The target is a Paenibacillus protein containing a replicative helicase inhibitor G39P N-terminal domain: MTRNELNKLFLIINNAYQNFSIDEVKMTFWHNMLEDFPFEIALSNLRQHVYTEKYPPTIADIRKPLEVELANYLQLKEATQHRLKMMEEWHYRAVIKGEAAYD

The starting binder is an antibody Fv: VH: QVQLVESGGGLVQPGRSLRLSCAASGFTLSRYDVHWVRQVPGKGLEWVSGILVLRGSKVYADFVKGRFTIARDNAKNSLFLQMNSLRAEDTALYYCAKNNSGFEDYSFGMDVWGQGTTVTVSS VL: AIQMTQSPSSLSASVGDRVTITCRTSQTYQSLVNWYQQKPGKAPKLLIYDTDNLQSGVPSRFSGSGYGTDFTLTISSLQPEDFATYFCQQVTGRPYAFGQGTKVEIK

Modelled complex:
Amino acid sequence: MTRNELNKLFLIINNAYQNFSIDEVKMTFWHNMLEDFPFEIALSNLRQHVYTEKYPPTIADIRKPLEVELANYLQLKEATQHRLKMMEEWHYRAVIKGEAAYD
Amino acid sequence: QVQLVESGGGLVQPGRSLRLSCAASGFTLSRYDVHWVRQVPGKGLEWVSGILVLRGSKVYADFVKGRFTIARDNAKNSLFLQMNSLRAEDTALYYCAKNNSGFEDYSFGMDVWGQGTTVTVSS
Amino acid sequence: AIQMTQSPSSLSASVGDRVTITCRTSQTYQSLVNWYQQKPGKAPKLLIYDTDNLQSGVPSRFSGSGYGTDFTLTISSLQPEDFATYFCQQVTGRPYAFGQGTKVEIK
Repeated sequence: MTRNELNKLFLIINNAYQNFSIDEVKMTFWHNMLEDFPFEIALSNLRQHVYTEKYPPTIADIRKPLEVELANYLQLKEATQHRLKMMEEWHYRAVIKGEAAYD
Repeated sequence: QVQLVESGGGLVQPGRSLRLSCAASGFTLSRYDVHWVRQVPGKGLEWVSGILVLRGSKVYADFVKGRFTIARDNAKNSLFLQMNSLRAEDTALYYCAKNNSGFEDYSFGMDVWGQGTTVTVSS
Repeated sequence: AIQMTQSPSSLSASVGDRVTITCRTSQTYQSLVNWYQQKPGKAPKLLIYDTDNLQSGVPSRFSGSGYGTDFTLTISSLQPEDFATYFCQQVTGRPYAFGQGTKVEIK
């Protein structure tokens, strides 16, 4: 992946995890480790990680093999659709039924 | 047709409060990053606050300092900005906007904007 | 604080000219930058997102590029409808800083 593609991954991680810092040393190191790795697969792995893990991903979490990443992508797509439905249901309960909940 | 419509602006005295509303139509608001952005007429744009889709995180510009609260009502498909302790420098046209990103394609461009609602804070 | 410095503040050009607008971030590492067009009395319109991606429905004469702290919007052949103010926006966690704008006037 290119540096701009890696920068996008970093900004998504930073948005999803409050304790993820970005600096030039980390950018250079991660770019060297992911230079040969496809951005679209890395993005799919990141999406799955964000919805299943409370800590930021490692390089290993991003670099999963292609065949495994395709299977994980399909699982993540289904799980994300389910989670979005659950989030909508939680907001409905909080707003319509008067239950105290905040996202 | 994808649309955002802001309301709730007006003239208020310093130290008072306003609540801005943004009604979305043609898309599900909770599927996108959504933001408040303000502009003094003839001047630059300033990001105020957002709700991020990935974890539902609420984020604020530093100048807010706990005075503003962003909220989303999914049943009404609406975004809100509660503005407390208003100051003269909060006088602006307030836009709501959504990112062009959905879950499948993370991206950060704000592709749909409302026409804005004017907030004037004056003695 | 993170600042976007946009250059020039204004320019005049003829129809058919190549126009280049630059933004520099005060950050010490790479960022993504969006570009917006704004006409008087209208909301901003997204042109380029995430540095170099053309927004759907935007003419191909608009392009974005950038590396490090320097980002560029290029209009390859200026058209009469391109009279507007252009803003860059840095994408970071917080804040999403905007440039001060570049007013493009047609000679």

The site is mostly helical. Target L11 and I12 offer a hydrophobic patch near the positive charges of K8 and R47, with I22 on a neighbouring loop. Heavy-chain CDR-H3 covers the patch and reaches R47, while CDR-H2 sits by target N15, A16 and Y17. Light-chain CDR-L1 runs from target N7 across to I22 and E24, and light-chain D50 forms a salt bridge with target K8.

All structures and outcomes here come from computational predictions, and none is measured. Antibody residues are numbered sequentially along each chain. Each trial makes its swaps on the incumbent, the best design so far, and they carry forward only if the variant beats it.

Q: Is heavy-chain L52Y + light-chain Y29L predicted to bind more strongly than the starting design?

A: No, predicted binding matches the start. In CDR-H2, tyrosine rests against target N15 as leucine did. In CDR-L1, leucine keeps the tyrosine's contacts with target I22, D23 and E24, which suggests that this loop needs no aromatic ring against it.

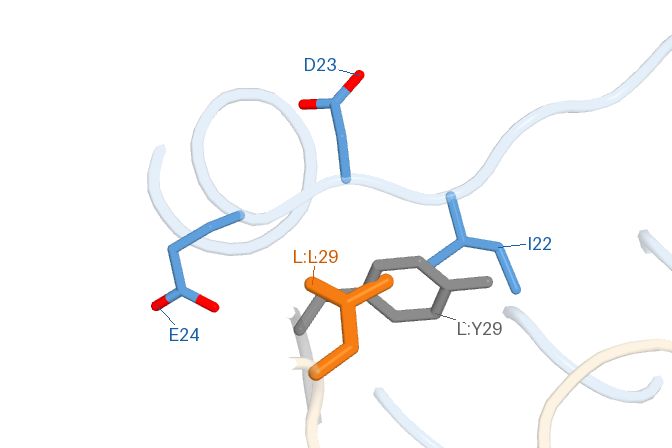
Light-chain Y29L beside target I22, D23 and E24, with the old side chain gray, the new one orange and the target's residues blue. These views use one predicted model apiece and draw its polar contacts as dashes; the text counts only contacts that most of the models share.

Q: Where does heavy-chain R55G + light-chain Q30A land relative to the incumbent?

A: On par, by prediction. Heavy-chain R55 hydrogen-bonds to target Y17 and the backbone of A16, V50 and E53, whereas glycine only grazes N15 and A16. Light-chain Q30 skims target R3, N4, N7 and M27, while the smaller alanine settles against I22. Either the arginine's bonds matter less than they appear to, or the alanine makes up for them.

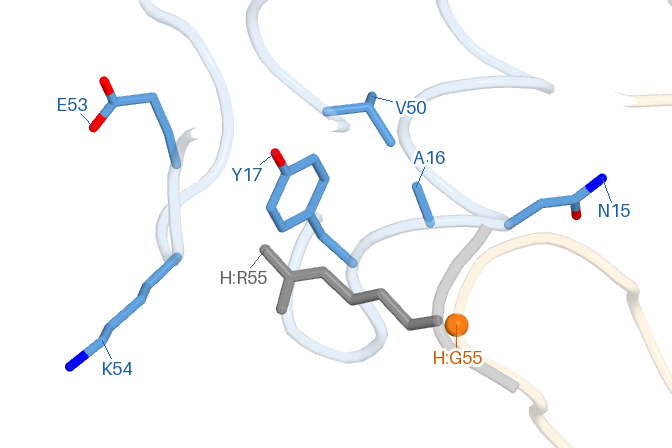
Heavy-chain R55G with target N15, A16, Y17, V50 and E53.

Q: Does heavy-chain T28N + light-chain G93Y weaken the predicted interaction?

A: Yes, it does, and the variant cannot be placed reliably on the target. Heavy-chain T28, in CDR-H1, has no steady contact to lose. Light-chain G93, in CDR-L3, lies just within reach of target L11, N14 and N15. A rigid aromatic ring may crowd that spot, though the two swaps are not separated.

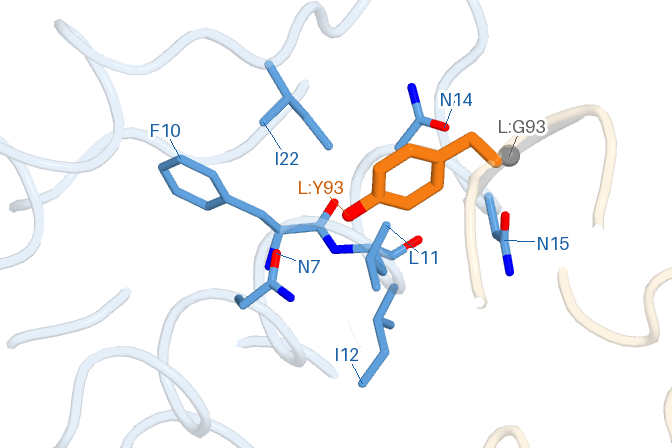
Light-chain G93Y laid onto the earlier design's pose, near target L11, N14, N15 and I22.

Q: Does heavy-chain T28Y + S107I bring stronger predicted binding?

A: No, it matches the incumbent. Position 28 stays clear of the target even as tyrosine, and isoleucine at 107, in CDR-H3, brushes target K8 as lightly as serine does. The added hydrophobic surface seems to find nothing to cover.

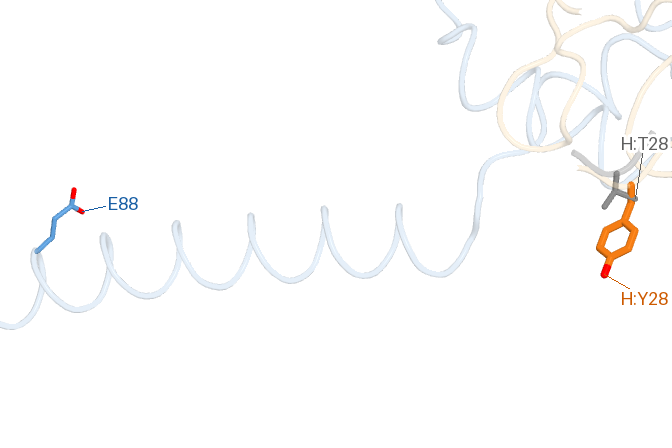
Heavy-chain T28Y with target E88.

Q: Where is heavy-chain F103L + F108Y predicted to land against the incumbent?

A: Below it, with no dependable binding mode. Both swaps alter CDR-H3 rings: F103 lies against target R47 and Y51, and F108 covers target L11 and I12. Leucine gives up a flat face suited to arginine and tyrosine, while the new hydroxyl at 108 brings polarity to a greasy patch. Either could explain the loss.

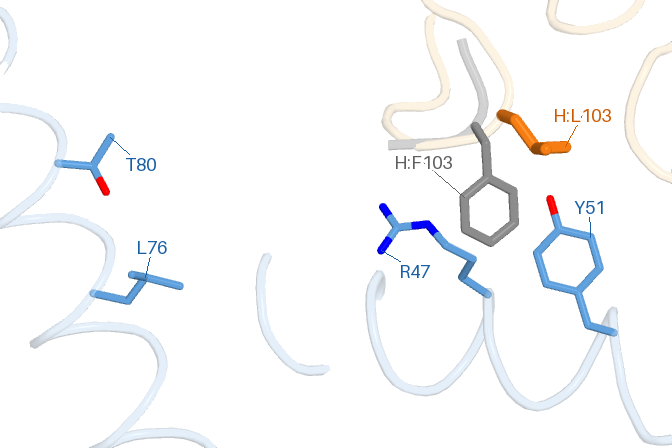
Heavy-chain F103L with target R47, Y51, L76 and T80.

Q: Is heavy-chain F108Y + light-chain Y29R expected to weaken the interaction?

A: Yes, by a large margin, and the arrangement of the complex becomes uncertain. The hydroxyl again goes where phenylalanine covers target L11 and I12. Arginine at light-chain 29 might seem a good partner for target D23 and E24, but it also replaces a ring resting on hydrophobic I22. Each swap plausibly spoils a nonpolar contact.

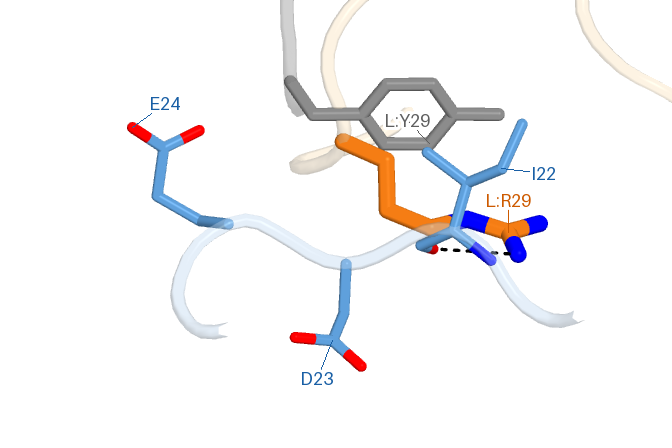
Light-chain Y29R with target I22, D23 and E24.

Q: Does heavy-chain S30Y + R55Y strengthen predicted binding?

A: No, it weakens greatly, and no trustworthy placement emerges. S30, in CDR-H1, makes no steady contact, while R55 reaches the target backbone at A16, V50 and E53. Since a variant with glycine at 55 holds level, the missing arginine is an incomplete explanation. The bulk of either new tyrosine may be at fault.

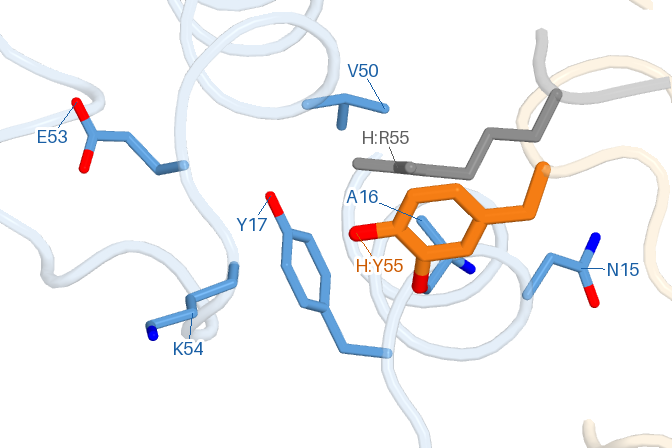
Heavy-chain R55Y with target A16, Y17, V50 and E53.

Q: Where does light-chain T28N + V91L land relative to the incumbent?

A: On par in the prediction. Position 28, in CDR-L1, grazes target E24 before and after, and position 91, in CDR-L3, does the same with target L11. Both swaps keep the side chain's general character at the rim of the site.

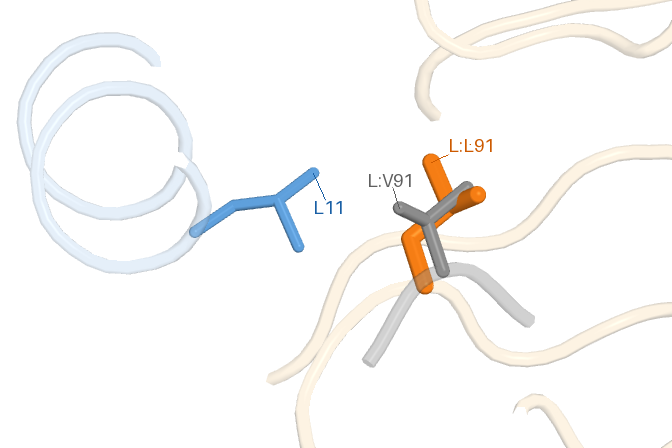
Light-chain V91L beside target L11.

Q: Does heavy-chain R55G + light-chain T92S weaken the modelled interaction?

A: No, it is essentially unaffected. The arginine's hydrogen bonds vanish and the binder shifts, leaving glycine in faint contact with target V50 and Y51 and bringing heavy-chain L54 against target R47. Light-chain 92 remains at the edge of target L11. Once more, the interface appears able to manage without R55.

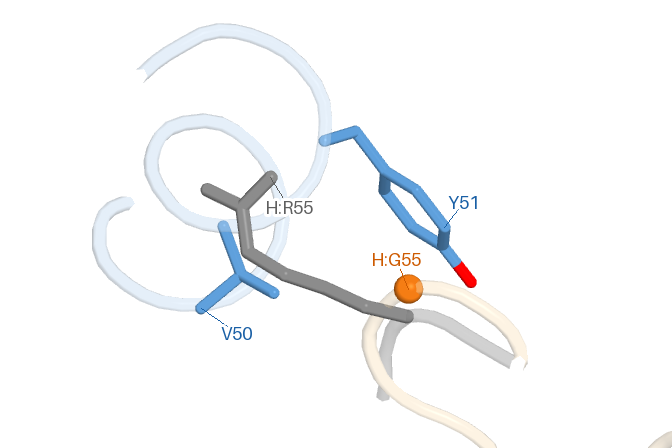
Heavy-chain R55G near target V50 and Y51, with the old binder laid onto the new pose.

Q: Is heavy-chain R55T + F108W predicted to bind more strongly than the incumbent?

A: No, predicted binding weakens, and the docking is too uncertain to read. Threonine lacks the arginine's reach toward the target backbone, but so does the tolerated glycine. That casts suspicion on tryptophan, which may be too large for the place F108 fills over target L11 and I12. Threonine's branched shape could also contribute.

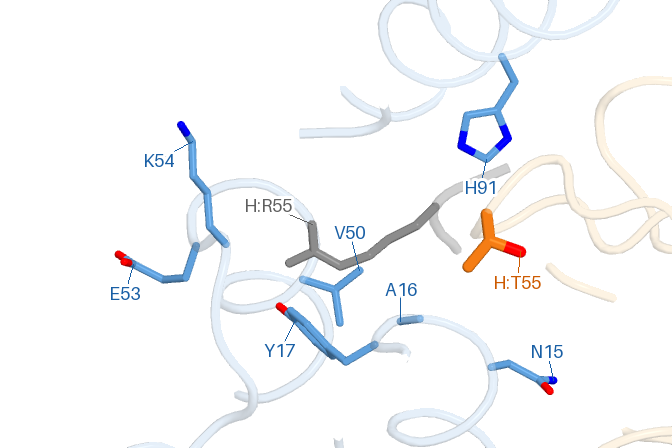
Heavy-chain R55T with target A16, Y17, V50 and E53.

Q: Where does the prediction put light-chain S31E + D52Y relative to the incumbent?

A: Below it, without a reliable position on the target. S31, in CDR-L1, just reaches target N7, and D52, in CDR-L2, just reaches target N4. Larger side chains may fit poorly beside this helix, but such faint contacts do not settle the cause.

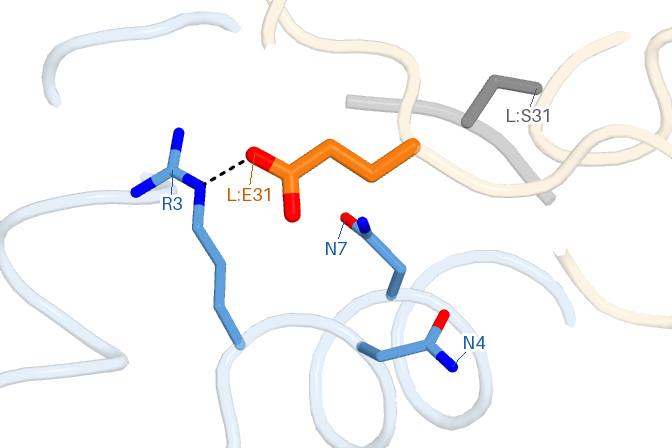
Light-chain S31E with target R3, N4 and N7.

Q: Does heavy-chain S30G + light-chain Y29L weaken the predicted interaction?

A: No, it stays about the same. Glycine gains only a glancing contact with target Y92, where serine has no steady partner. Leucine again preserves the contacts with target I22, D23 and E24, supporting the idea that a hydrophobic side chain is enough here.

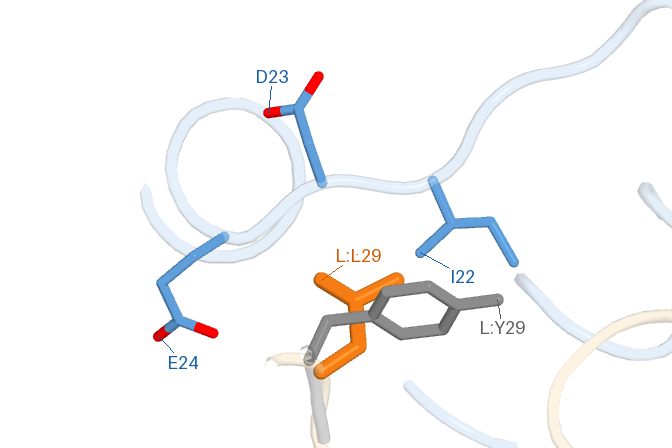
Light-chain Y29L with target I22, D23 and E24.

Q: Does light-chain Q30A + R94K bring stronger predicted binding?

A: Yes, and this variant becomes the incumbent. Alanine trades glutamine's faint contacts for a seat against target I22, while lysine at 94, in CDR-L3, drops arginine's slight contact with target Q18. The binder shifts: heavy-chain F103 gains target L46 and V50, and heavy-chain R55 loses its bond to the V50 backbone. Trimming position 30 may allow a closer fit, but Q30A gives no gain alongside heavy-chain R55G, so credit stays with the pair.

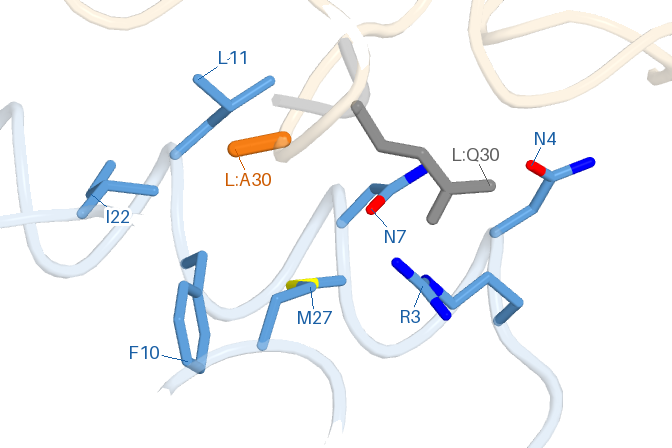
Light-chain Q30A with target R3, N4, N7, I22 and M27.

Q: Where does heavy-chain E104L + light-chain Y29R land against the new incumbent?

A: Below it, by prediction. E104, in CDR-H3, now forms a salt bridge with target R47, which leucine gives up for a contact with Q81. Light-chain Y29 spans target I22, D23, E24 and M27, whereas arginine only grazes I22. As the binder moves, heavy-chain F103 leaves target I12, L43 and L46 and picks up E88. Lost charge pairing and lost hydrophobic contact probably both matter.

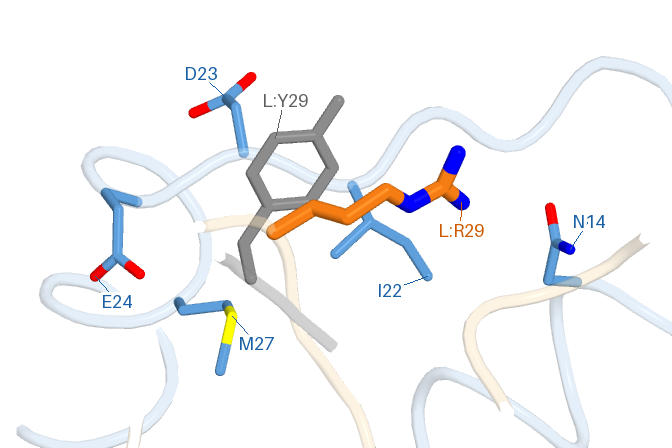
Light-chain Y29R with target I22, D23, E24 and M27.

Q: Is light-chain S31T + P95L expected to weaken the interaction?

A: No, the predicted interaction tightens, and both swaps carry forward. Position 31 keeps its backbone hydrogen bond to target N7, and position 95, in CDR-L3, has no steady contact either way. The binder shifts so that heavy-chain L54 and light-chain K94 meet target N15, while heavy-chain L52 leaves it and heavy-chain F103 leaves target I12 and L43. Removing proline may let CDR-L3 relax, but the swapped residues' own contacts do not explain the gain.

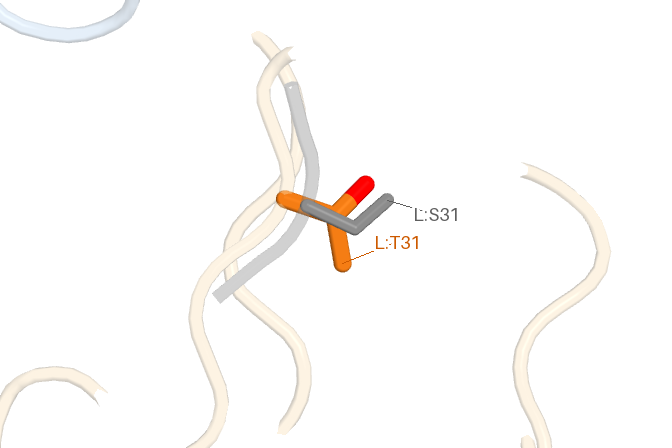
Light-chain S31T, with no target residue near enough to be drawn.

Q: Does light-chain T92S + G93L strengthen predicted binding?

A: Yes, making this the incumbent. Serine still skims target L11, and leucine lightly touches L11, N14 and I22, where glycine brushes L11, N14 and N15. The clearer changes lie elsewhere as the binder moves. Light-chain K94 bonds to the target N14 backbone, light-chain A30 meets target M27, and the heavy-chain F103 backbone bonds to target R47. In exchange, F103 loses target Y51 and A30 loses a backbone bond to target N7. Leucine may help seat CDR-L3 where a stiffer tyrosine cannot, though it is never tried alone.

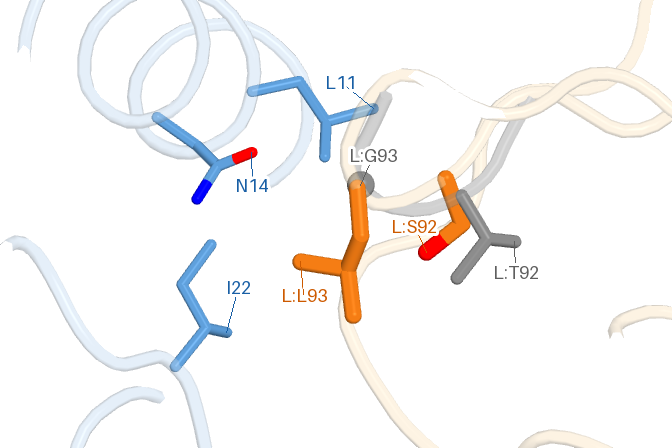
Light-chain T92S + G93L near target L11, N14 and I22, with the old binder laid onto the new pose.

Q: Where is light-chain L32D + K94Q predicted to land relative to the incumbent?

A: Far below it. L32, in CDR-L1, lies against target K8 and L11, while aspartate keeps only L11 and makes no salt bridge to K8. Glutamine at 94 actually extends the lysine's contacts, bonding to the backbone of target N14 and N15 and touching Q18. But the binder shifts, light-chain A30 loses target I22 and M27, and heavy-chain F103 loses its bond to target R47. A charge pressed against L11 likely costs more than the new hydrogen bonds repay.

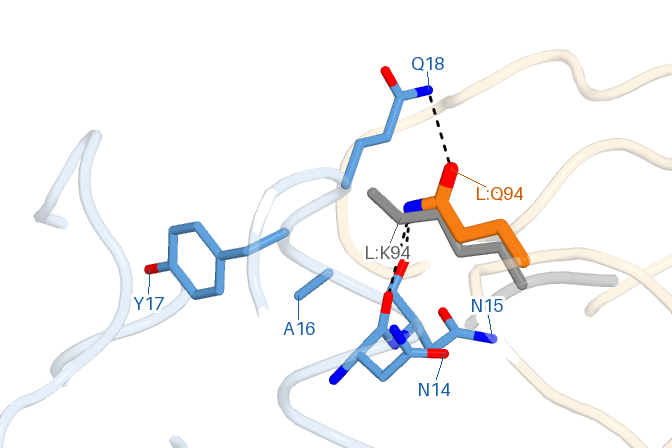
Light-chain K94Q near target N14, N15 and Q18, with the old binder laid onto the new pose.

Q: Does heavy-chain G102L + light-chain N53E weaken the predicted interaction?

A: Yes, it does. Neither position holds a steady target contact before or after, so the effect looks indirect. Heavy-chain L52 and R55 gain contacts with target N15 and E53, respectively, but heavy-chain F103 loses its bond to target R47 and light-chain A30 leaves target M27. Glycine at 102 may give CDR-H3 flexibility it needs, although the new charge in CDR-L2 could also play a part.

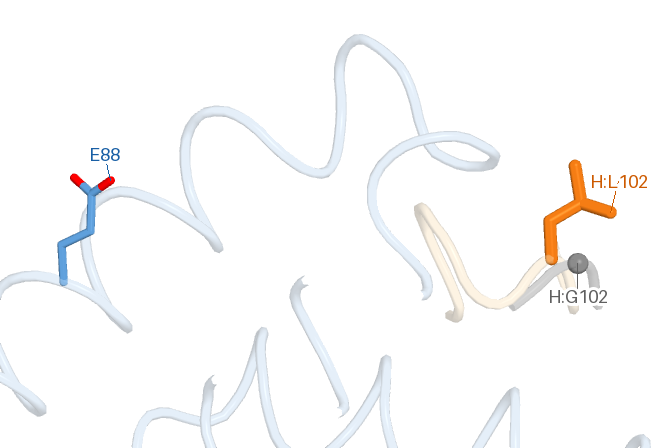
Heavy-chain G102L with target E88.

The best design overall carries light-chain Q30A + S31T + T92S + G93L + R94K + P95L, with the heavy chain unchanged: VH: QVQLVESGGGLVQPGRSLRLSCAASGFTLSRYDVHWVRQVPGKGLEWVSGILVLRGSKVYADFVKGRFTIARDNAKNSLFLQMNSLRAEDTALYYCAKNNSGFEDYSFGMDVWGQGTTVTVSS VL: AIQMTQSPSSLSASVGDRVTITCRTSQTYATLVNWYQQKPGKAPKLLIYDTDNLQSGVPSRFSGSGYGTDFTLTISSLQPEDFATYFCQQVSLKLYAFGQGTKVEIK

It is predicted to bind far better than the start, and its interface is modelled with confidence.

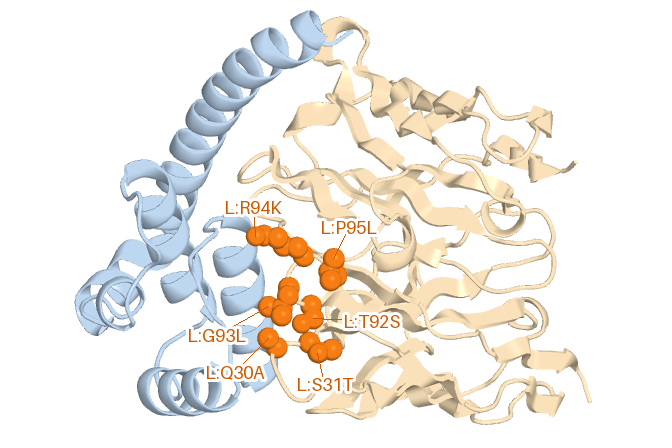
The whole final complex, with the target pale blue, the binder pale orange and the side chains that differ from the start as orange spheres.

So what does this target want? The predictions favor hydrophobic cover for target L11 and I12, supplied by heavy-chain F108 and Y106 and light-chain L32. They favor an acidic partner for each nearby positive charge: light-chain D50 for target K8, and heavy-chain E104 for target R47, with the ring of heavy-chain F103 alongside. Around target I22, they favor tyrosine or leucine at light-chain 29 and a small alanine at 30. The best design also has threonine at light-chain 31, whose backbone bonds to target N7, leucines at 93 and 95, and lysine at 94 reaching target N14 and N15. Heavy-chain R55 appears less essential than its hydrogen bonds suggest.

Because the swaps come in pairs, the warnings are inferences. The predictions argue against enlarging heavy-chain F108, putting a charge at light-chain 29 or 32, removing the acid at heavy-chain 104, or adding a tyrosine at light-chain 93. Above all, they favor keeping the hydrophobic centre and its charge pairs intact while adjusting the CDR-L1 and CDR-L3 residues around them.